Design review: a minibinder against phosphohistidine phosphatase SixA

The target is the phosphohistidine phosphatase SixA from Legionellales, or possibly one domain of it.

Target sequence: MKLYCMRHCEALSSQEDPERALSAHGRQDADTMANFLKSKQAIIGHVLHSSKLRTKQTADIIALALPIEKITECDTLLSENMDVMPLVDMIQTWDSDTLLVGHMPFIPRLIATLCQIDAYVVIEQFSTGTLACLVQSDEGSWQLNWVQSPEDLQQV

Starting binder sequence: QFDVENLTDDKIDELYDELERNGYISPFRELVKGLGDEELRAEFKRILKSMPPSEAKKFIKRLMYKALHERGKITEDEFQELMAEIQ

Backbone model:
């Protein structure tokens, strides 16, 4: 089973927009990452995002590029929760490949916990719009398969 | 994860080492200025032992968020949102 973990794309500042919608650059990055997932032939049955507009907009752009069955709001993805274990426990019940669109530092901490690696290493890679793919073994352990930022795609 | 329940000396040492490895100690070093590494750890232990687990958790969250902000990993808007939720 695969789990895709994504930090929402660039949002406007609160001074520019109190709702902090995605910036024009953030929308472009979301399209870039959607096309990247399509090129990987990713099969994603479910997308979860937080209650924040910027995660919903990122998720919606991804969902336009892929045959998504369901998009759900999940407040467990909000960054104020230091404890990732409630979401780790929920993940154990899932039967389809899922995309999570969330925030710094929660998303890197979730990846680090699932893959049993140093959170510092993951945080260093997780600019806005960065997407990680995690793969679960037959024994139920998770491995970090790849990490991709929109910036690195534009340079190659 | 940062576990602040049942803070023995050994548990606090493990927590300090984890925070230092993750780069989260720098705001505490700035808070208590002028301490060497051994003294800084001792002051961290003293402060954590003086507070209940709920306050210890908040203290660790503040260190983490300040460190992430200083390192440019979160924006000012993200920092303000995170700090407001600690309340």
């Amino acid at each position: 089973m695969k789990l895709y973990c994504m930090r929402h794309c660039e949002a406007l500042s609160s001074q520019e927009d109190p709702e902090r919608a995605l910036s024009a650059h953030g929308r472009q990055d979301a399209d870039t990452m959607a096309n990247f997932l399509k090129s990987k032939q990713a099969i994603i049955g479910h997308v979860l995002h937080s209650s924040k507009l910027r995660t919903k907009q990122t998720a919606d752009i991804i969902a336009l590029a892929l045959p998504i069955e369901k998009i759900t709001e999940c407040d467990t993805l909000l960054s104020e929760n230091m404890d990732v274990m409630p979401l780790v426990d929920m993940i154990q019940t899932w039967d389809s490949d899922t995309l999570l669109v969330g925030h710094m530092p929660f998303i890197p901490r979730l990846i680090a916990t699932l893959c049993q690696i140093d959170a510092y290493v993951v945080i260093e890679q997780f600019s806005t719009g960065t997407l990680a793919c995690l793969v679960q073994s037959d024994e139920g352990s998770w491995q970090l398969n790849w990490v991709q930022s929109p910036e690195d795609l534009q340079q190659v | 994860q940062f576990d602040v329940e049942n803070l023995t000396d050994d548990k606090i040492d493990e927590l300090y080492d984890e925070l230092e490895r993750n780069g989260y100690i720098s705001p505490f070093r700035e808070l208590v200025k002028g301490l060497g590494d051994e003294e800084l750890r001792a002051e961290f232990k003293r402060i954590l032992k003086s507070m209940p687990p709920s306050e210890a958790k908040k203290f660790i969250k503040r260190l983490m968020y300040k460190a992430l902000h200083e390192r440019g990993k979160i924006t000012e808007d993200e920092f303000q949102e995170l700090m407001a939720e600690i309340q």

All structures and effects described here are computed, and none has been confirmed by experiment.

1. Our calculations indicate that Glu18Arg in the binder strongly disfavors complex formation. Glu18, in helix 1, has no steady contact with the target, yet reversing its charge leaves the binder without a reliable placement. The contacts do not explain this, and the starting design stays.

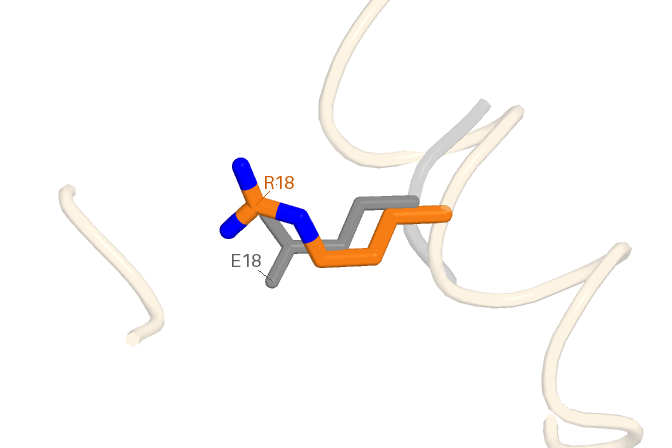
Glu18Arg, with no target residue near enough to draw; close-ups show the old side chain in gray, the new one in orange and target residues in blue. Each close-up shows one of several predicted models, with close polar atoms joined by dashes; the text follows the consensus of the predictions, so the two can differ.

2. With Lys57Arg, Lys61Leu and Glu78Asp, the predicted association deteriorates sharply. Binder Lys57 has no steady contact, but Lys61 hydrogen-bonds to the backbone of target Glu80 and lies against Met82, while binder Glu78 forms a salt bridge with target Arg7. Leucine cannot donate that hydrogen bond, and the shorter aspartate may fall short of the arginine. The binding mode becomes uncertain, and the changes are dropped.

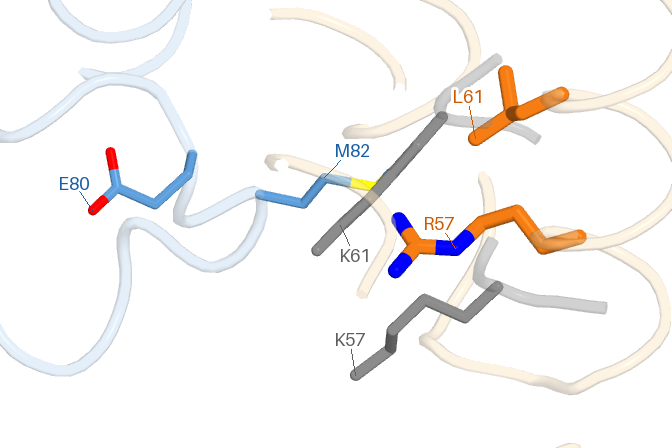
Lys61Leu and Lys57Arg, overlaid on the earlier pose, with target Glu80 and Met82.

3. Benchmarked against the best design so far, the Ile74Glu and Glu85Lys variant ranks far lower for predicted binding. Binder Ile74, in the loop between helices 4 and 5, rests on target Met104. Binder Glu85 sits close to the like-charged target Glu80, so lysine looks reasonable there, but any benefit may be outweighed by putting a carboxylate against the methionine. No dependable complex emerges to separate the two effects, and neither change is kept.

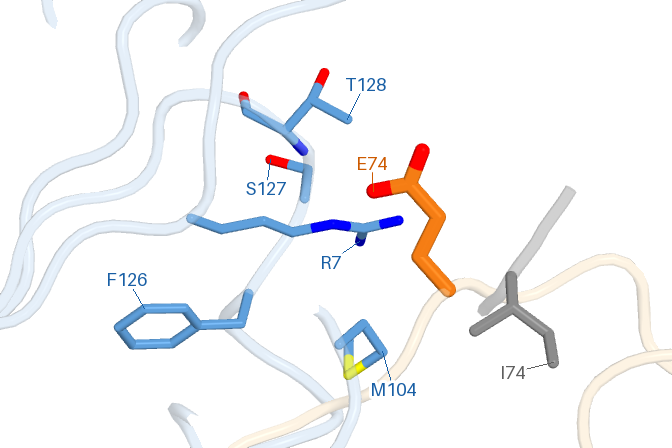
Ile74Glu, overlaid on the earlier pose, with target Arg7, Met104 and Phe126.

4. Lys73Met and Glu78Trp together are predicted to make the binder bind much worse. Binder Lys73 lies against target Ile123 and Glu124, forms a salt bridge with the latter, and hydrogen-bonds through its backbone to target Arg7. Neutral replacements remove both this salt bridge and the one from binder Glu78 to target Arg7, which may be why the model cannot settle on a pose. Both are discarded.

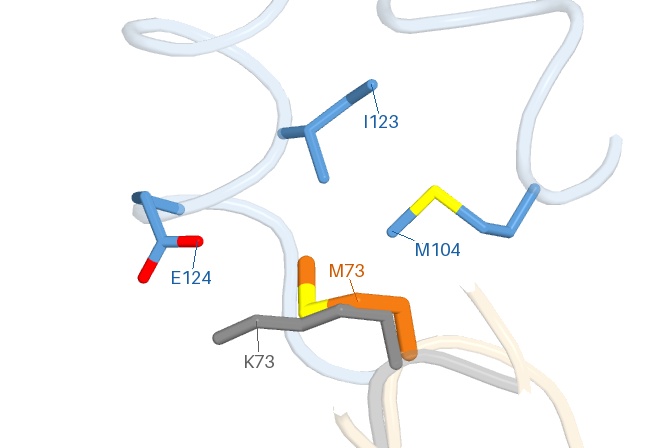
Lys73Met, overlaid on the earlier pose, with target Met104, Ile123 and Glu124.

5. The calculations indicate that Lys61Arg, Arg71Val and Glu81Gln strongly disfavor the complex. Binder Arg71 contacts target Tyr120 and pairs with Glu124, while binder Glu81 bridges to target Arg20 and Arg54. Position 61 keeps its charge, but valine and glutamine cannot form those ion pairs. That is a plausible cost, though the new placement is too uncertain to show it, and the set is dropped.

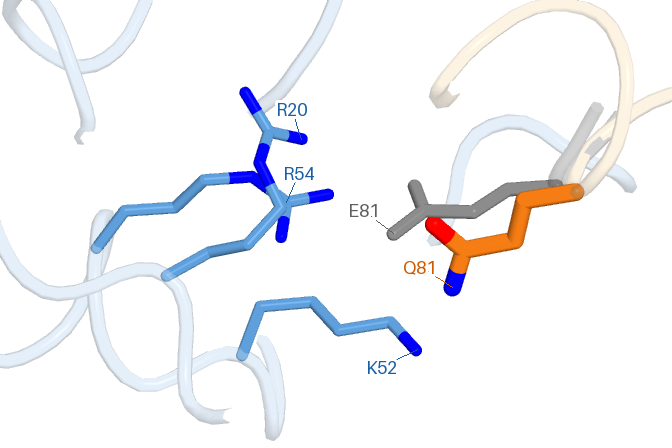
Glu81Gln, overlaid on the earlier pose, with target Arg20, Lys52 and Arg54.

6. With Gln1Val, Asn22His and Glu78Asp, the modelled association seems to deteriorate. Binder Gln1 hydrogen-bonds to target Arg109, and binder Asn22 to the backbone of target Tyr120. Valine has no polar side chain, histidine alters the bonding geometry, and aspartate again shortens the reach toward target Arg7. Any of these could account for the unreliable pose, and none is retained.

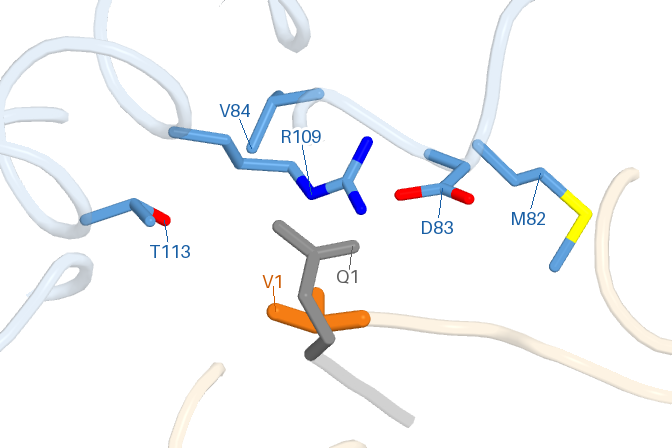
Gln1Val with target Met82, Asp83 and Arg109.

7. Against the best design so far, the Phe2Tyr, Ile60Phe and Ile74Tyr variant ranks lower for predicted binding. In the binder, Phe2 only grazes target Met82, Ile60 has no steady contact, and Ile74 rests on target Met104. All three side chains grow, so crowding at the interface or within the binder is possible. No trustworthy pose shows where, and the changes are set aside.

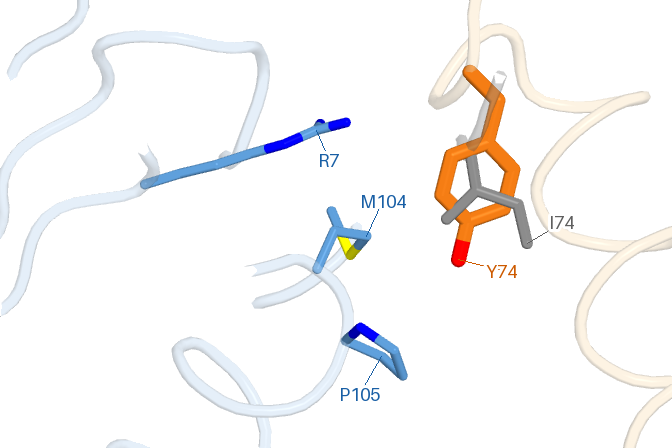
Ile74Tyr with target Arg7, Met104 and Pro105.

8. Lys73Leu alone is predicted to make the binder bind worse. Leucine could preserve the backbone hydrogen bond to target Arg7 and some nonpolar contact, but it cannot pair with target Glu124. The placement becomes uncertain, suggesting that the starting interface leans on that salt bridge. Lysine stays.

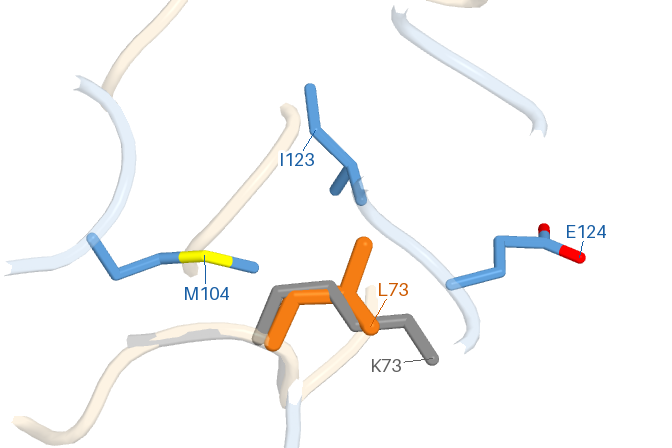
Lys73Leu with target Met104, Ile123 and Glu124.

9. Our calculations indicate that Tyr65Asn and Leu82Arg weigh heavily against complex formation. Binder Tyr65, in helix 4, brushes target Glu80, Met82 and Pro105, while binder Leu82, in helix 5, sits against target Ser79. Both changes trade nonpolar surface for polar groups that are costly to bury. This may explain the lack of a settled pose, and both are dropped.

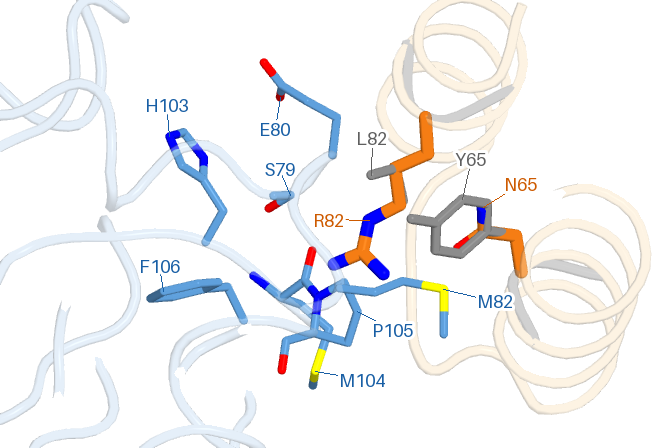
Tyr65Asn and Leu82Arg, overlaid on the earlier pose, with target Ser79, Glu80, Met82 and Pro105.

10. With Arg21Lys and Glu78Gly, the computed association deteriorates markedly. Lysine keeps the charge with which binder Arg21 pairs with target Asp118. Glycine, however, removes the salt bridge to target Arg7 and may loosen binder helix 5. It is the likelier cause, but the changes are not tested apart and the complex is poorly defined. The starting design remains the best so far.

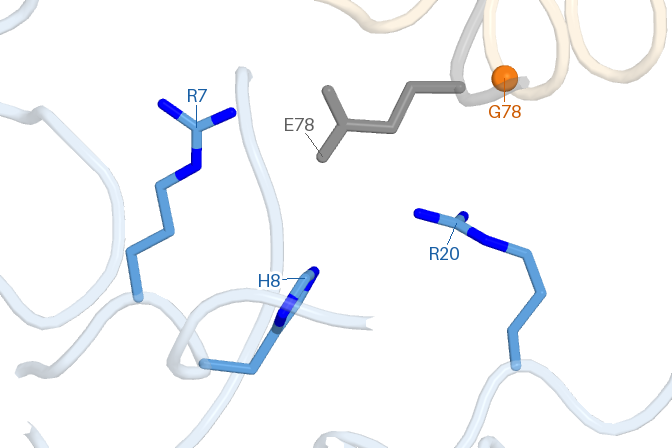
Glu78Gly, overlaid on the earlier pose, with target Arg7, His8 and Arg20.

11. Benchmarked against the best design so far, the Glu85Ala variant ranks higher for predicted binding. Alanine still touches target Glu80 but no longer holds a negative charge beside it, so relief of repulsion is the likely reason. Nearby, binder Ile60 takes over from Met64 in contacting target Met82. Ala85 is carried forward.

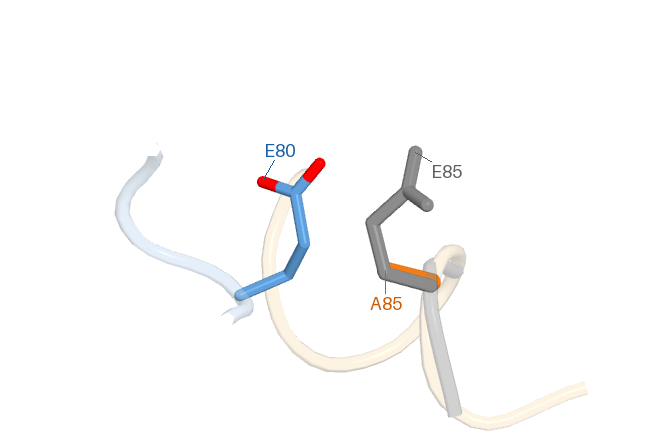
Glu85Ala with target Glu80.

12. Asn22Ser, Tyr24Phe and Lys61Phe are predicted to make the binder bind much better. Ser22 rests against target Tyr120 in place of the former hydrogen bond, and Phe24, like the tyrosine, only skims target Ile123. Phe61 keeps the contact with target Met82 and adds Arg109, both good partners for an aromatic face.

Elsewhere, binder Tyr65 and Leu82 close onto target Pro105, and binder Asp77 gains a salt bridge to target Arg20. Binder Phe2 and Ile60 leave target Met82, and binder Lys73 leaves target Ile123. The interface appears to reseat, so no single change can take the credit. All three are carried forward.

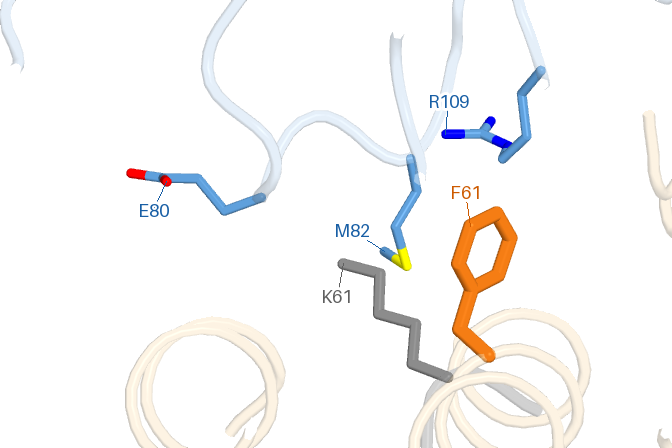
Lys61Phe with target Glu80, Met82 and Arg109.

13. The calculations indicate that Lys58Met strongly disfavors the complex. Binder Lys58, in helix 4, lies against target Met82, a contact that methionine would seem able to keep. Even so, the binder can no longer be placed reliably. The contacts offer no explanation, and lysine stays.

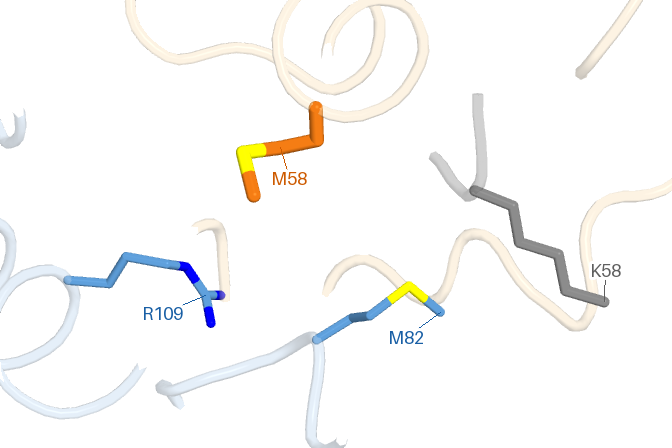
Lys58Met, overlaid on the earlier pose, with target Met82 and Arg109.

14. With Ser22Asn and Phe61Val, the modelled association seems to weaken. Asn22 touches target Tyr120 just as serine does. The smaller Val61 keeps target Met82 but no longer reaches Arg109, and binder Lys57 also loses contact with target Met82. This points to the value of the ring at position 61, although the paired changes cannot prove it. Ser22 and Phe61 remain.

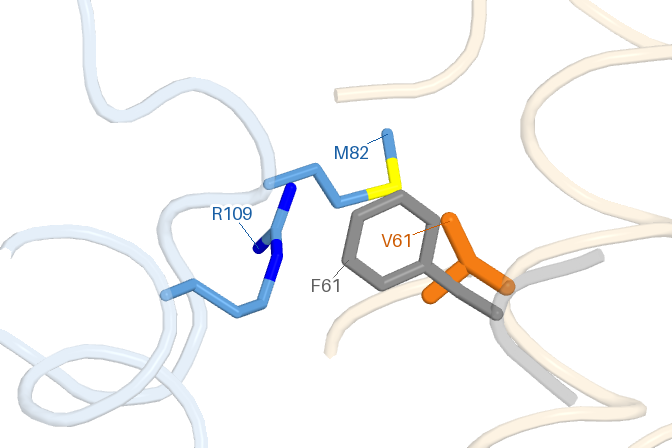
Phe61Val with target Met82 and Arg109.

15. Compared with the best design so far, the Leu82Asp variant ranks far lower for predicted binding. Binder Leu82 covers target Ser79 and Pro105, whereas aspartate makes no steady contact. Binder Ser22, Phe61 and Asp77 also lose their packing against target Tyr120, Arg109 and Ser14, respectively, and new contacts from binder Phe2 and Ile60 do not compensate. Together with design 9, this suggests that the site prefers a nonpolar side chain to either charge. Leucine stays.

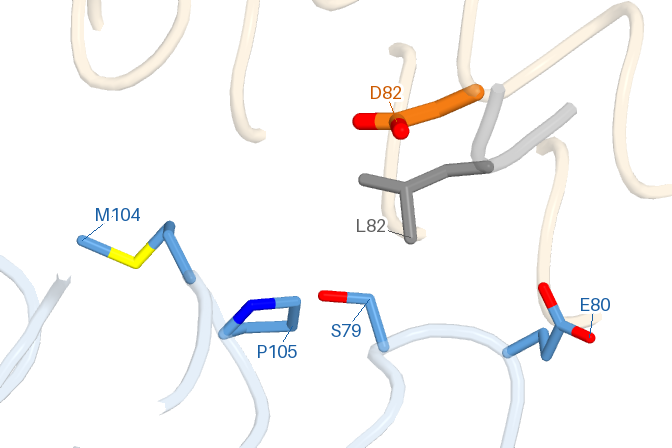
Leu82Asp with target Ser79, Glu80, Met104 and Pro105.

16. Met64Phe and Lys73Leu are predicted to make the binder bind better. Binder Met64 contacts only target Arg109, while Phe64 spans target Pro105, Arg109, Tyr120 and Ile123, a largely nonpolar patch well suited to a ring. Leu73 gives up the salt bridge to target Glu124 but lies against that residue and keeps the backbone hydrogen bond to target Arg7. The same leucine fared worse in design 8, so broader packing may now make the ion pair dispensable, though neither change is tested alone here. Both are carried forward.

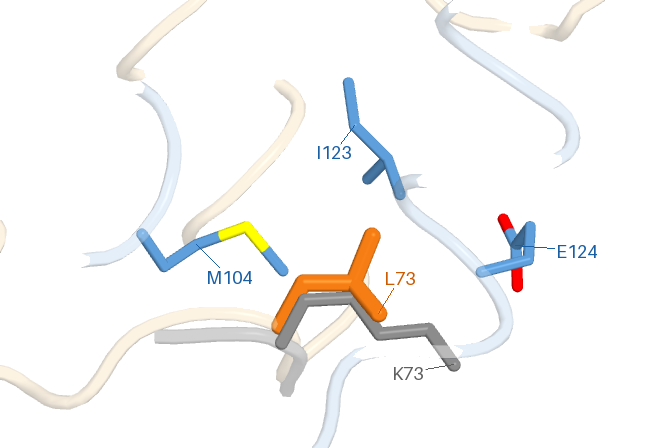
Lys73Leu with target Met104, Ile123 and Glu124.

17. Our calculations indicate that Leu19Phe is roughly neutral toward complex formation. Binder Leu19, in helix 1, only grazes target Tyr120, and phenylalanine makes fuller contact. The added contact brings no clear gain, perhaps because other binder residues already cover that tyrosine. Leu19 stays.

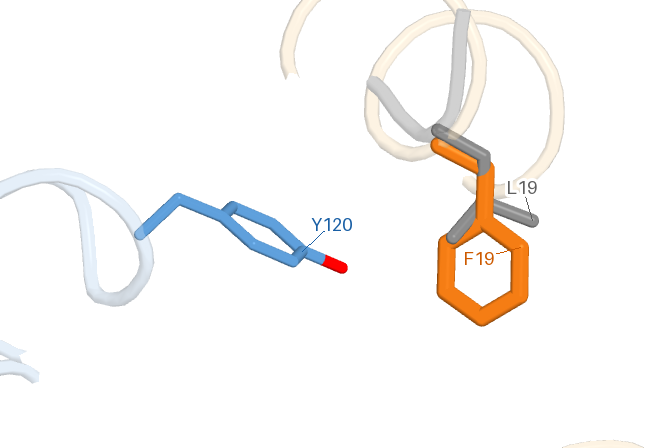
Leu19Phe with target Tyr120.

Design 16 is the best overall, combining Asn22Ser, Tyr24Phe, Lys61Phe, Met64Phe, Lys73Leu and Glu85Ala. It ranks far above the starting design for predicted binding, and its interface is modelled with confidence.

Final binder sequence: QFDVENLTDDKIDELYDELERSGFISPFRELVKGLGDEELRAEFKRILKSMPPSEAKKFIFRLFYKALHERGLITEDEFQELMAAIQ

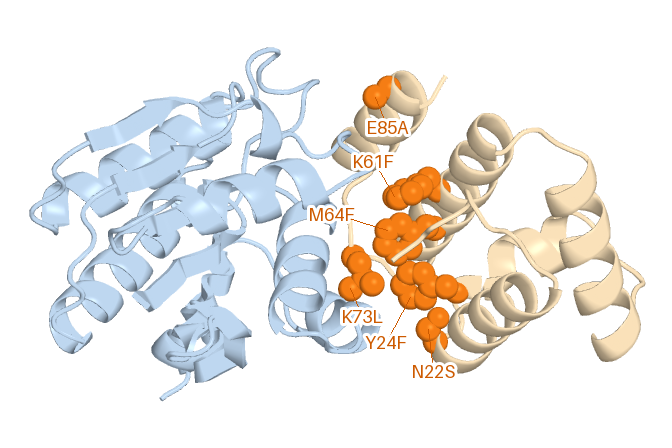
The whole final complex, with the target in pale blue, the binder in pale orange and the side chains that differ from the start as orange spheres.

The predictions favor a binder that covers the target's nonpolar surface while pairing with its arginines. On helix 4, they favor aromatic rings at binder positions 61 and 64, lying across target Met82, Pro105, Arg109, Tyr120 and Ile123. Binder Tyr65, Leu68 and Leu82 surround target Pro105, binder Ile74 covers target Met104, and binder Ser22 and Phe24 flank target Tyr120.

On helix 5, they favor keeping the acids: binder Asp77 with target Ser14 and Arg20, binder Glu78 with target Arg7, and binder Glu81 with target Arg20 and Arg54. Every design that alters Glu78 or Glu81 fares worse, though always alongside other changes. Binder Arg71 pairs with target Glu124, and position 73 supplies a backbone hydrogen bond to target Arg7, with leucine succeeding there only in the more extensively packed interface.

The predictions also favor a small, neutral residue at binder position 85, beside target Glu80. They argue against an acid there, a charge at binder position 82, and probably a smaller side chain at 61. Glu18Arg and Lys58Met are also best avoided, even though their contacts give no warning of the predicted cost.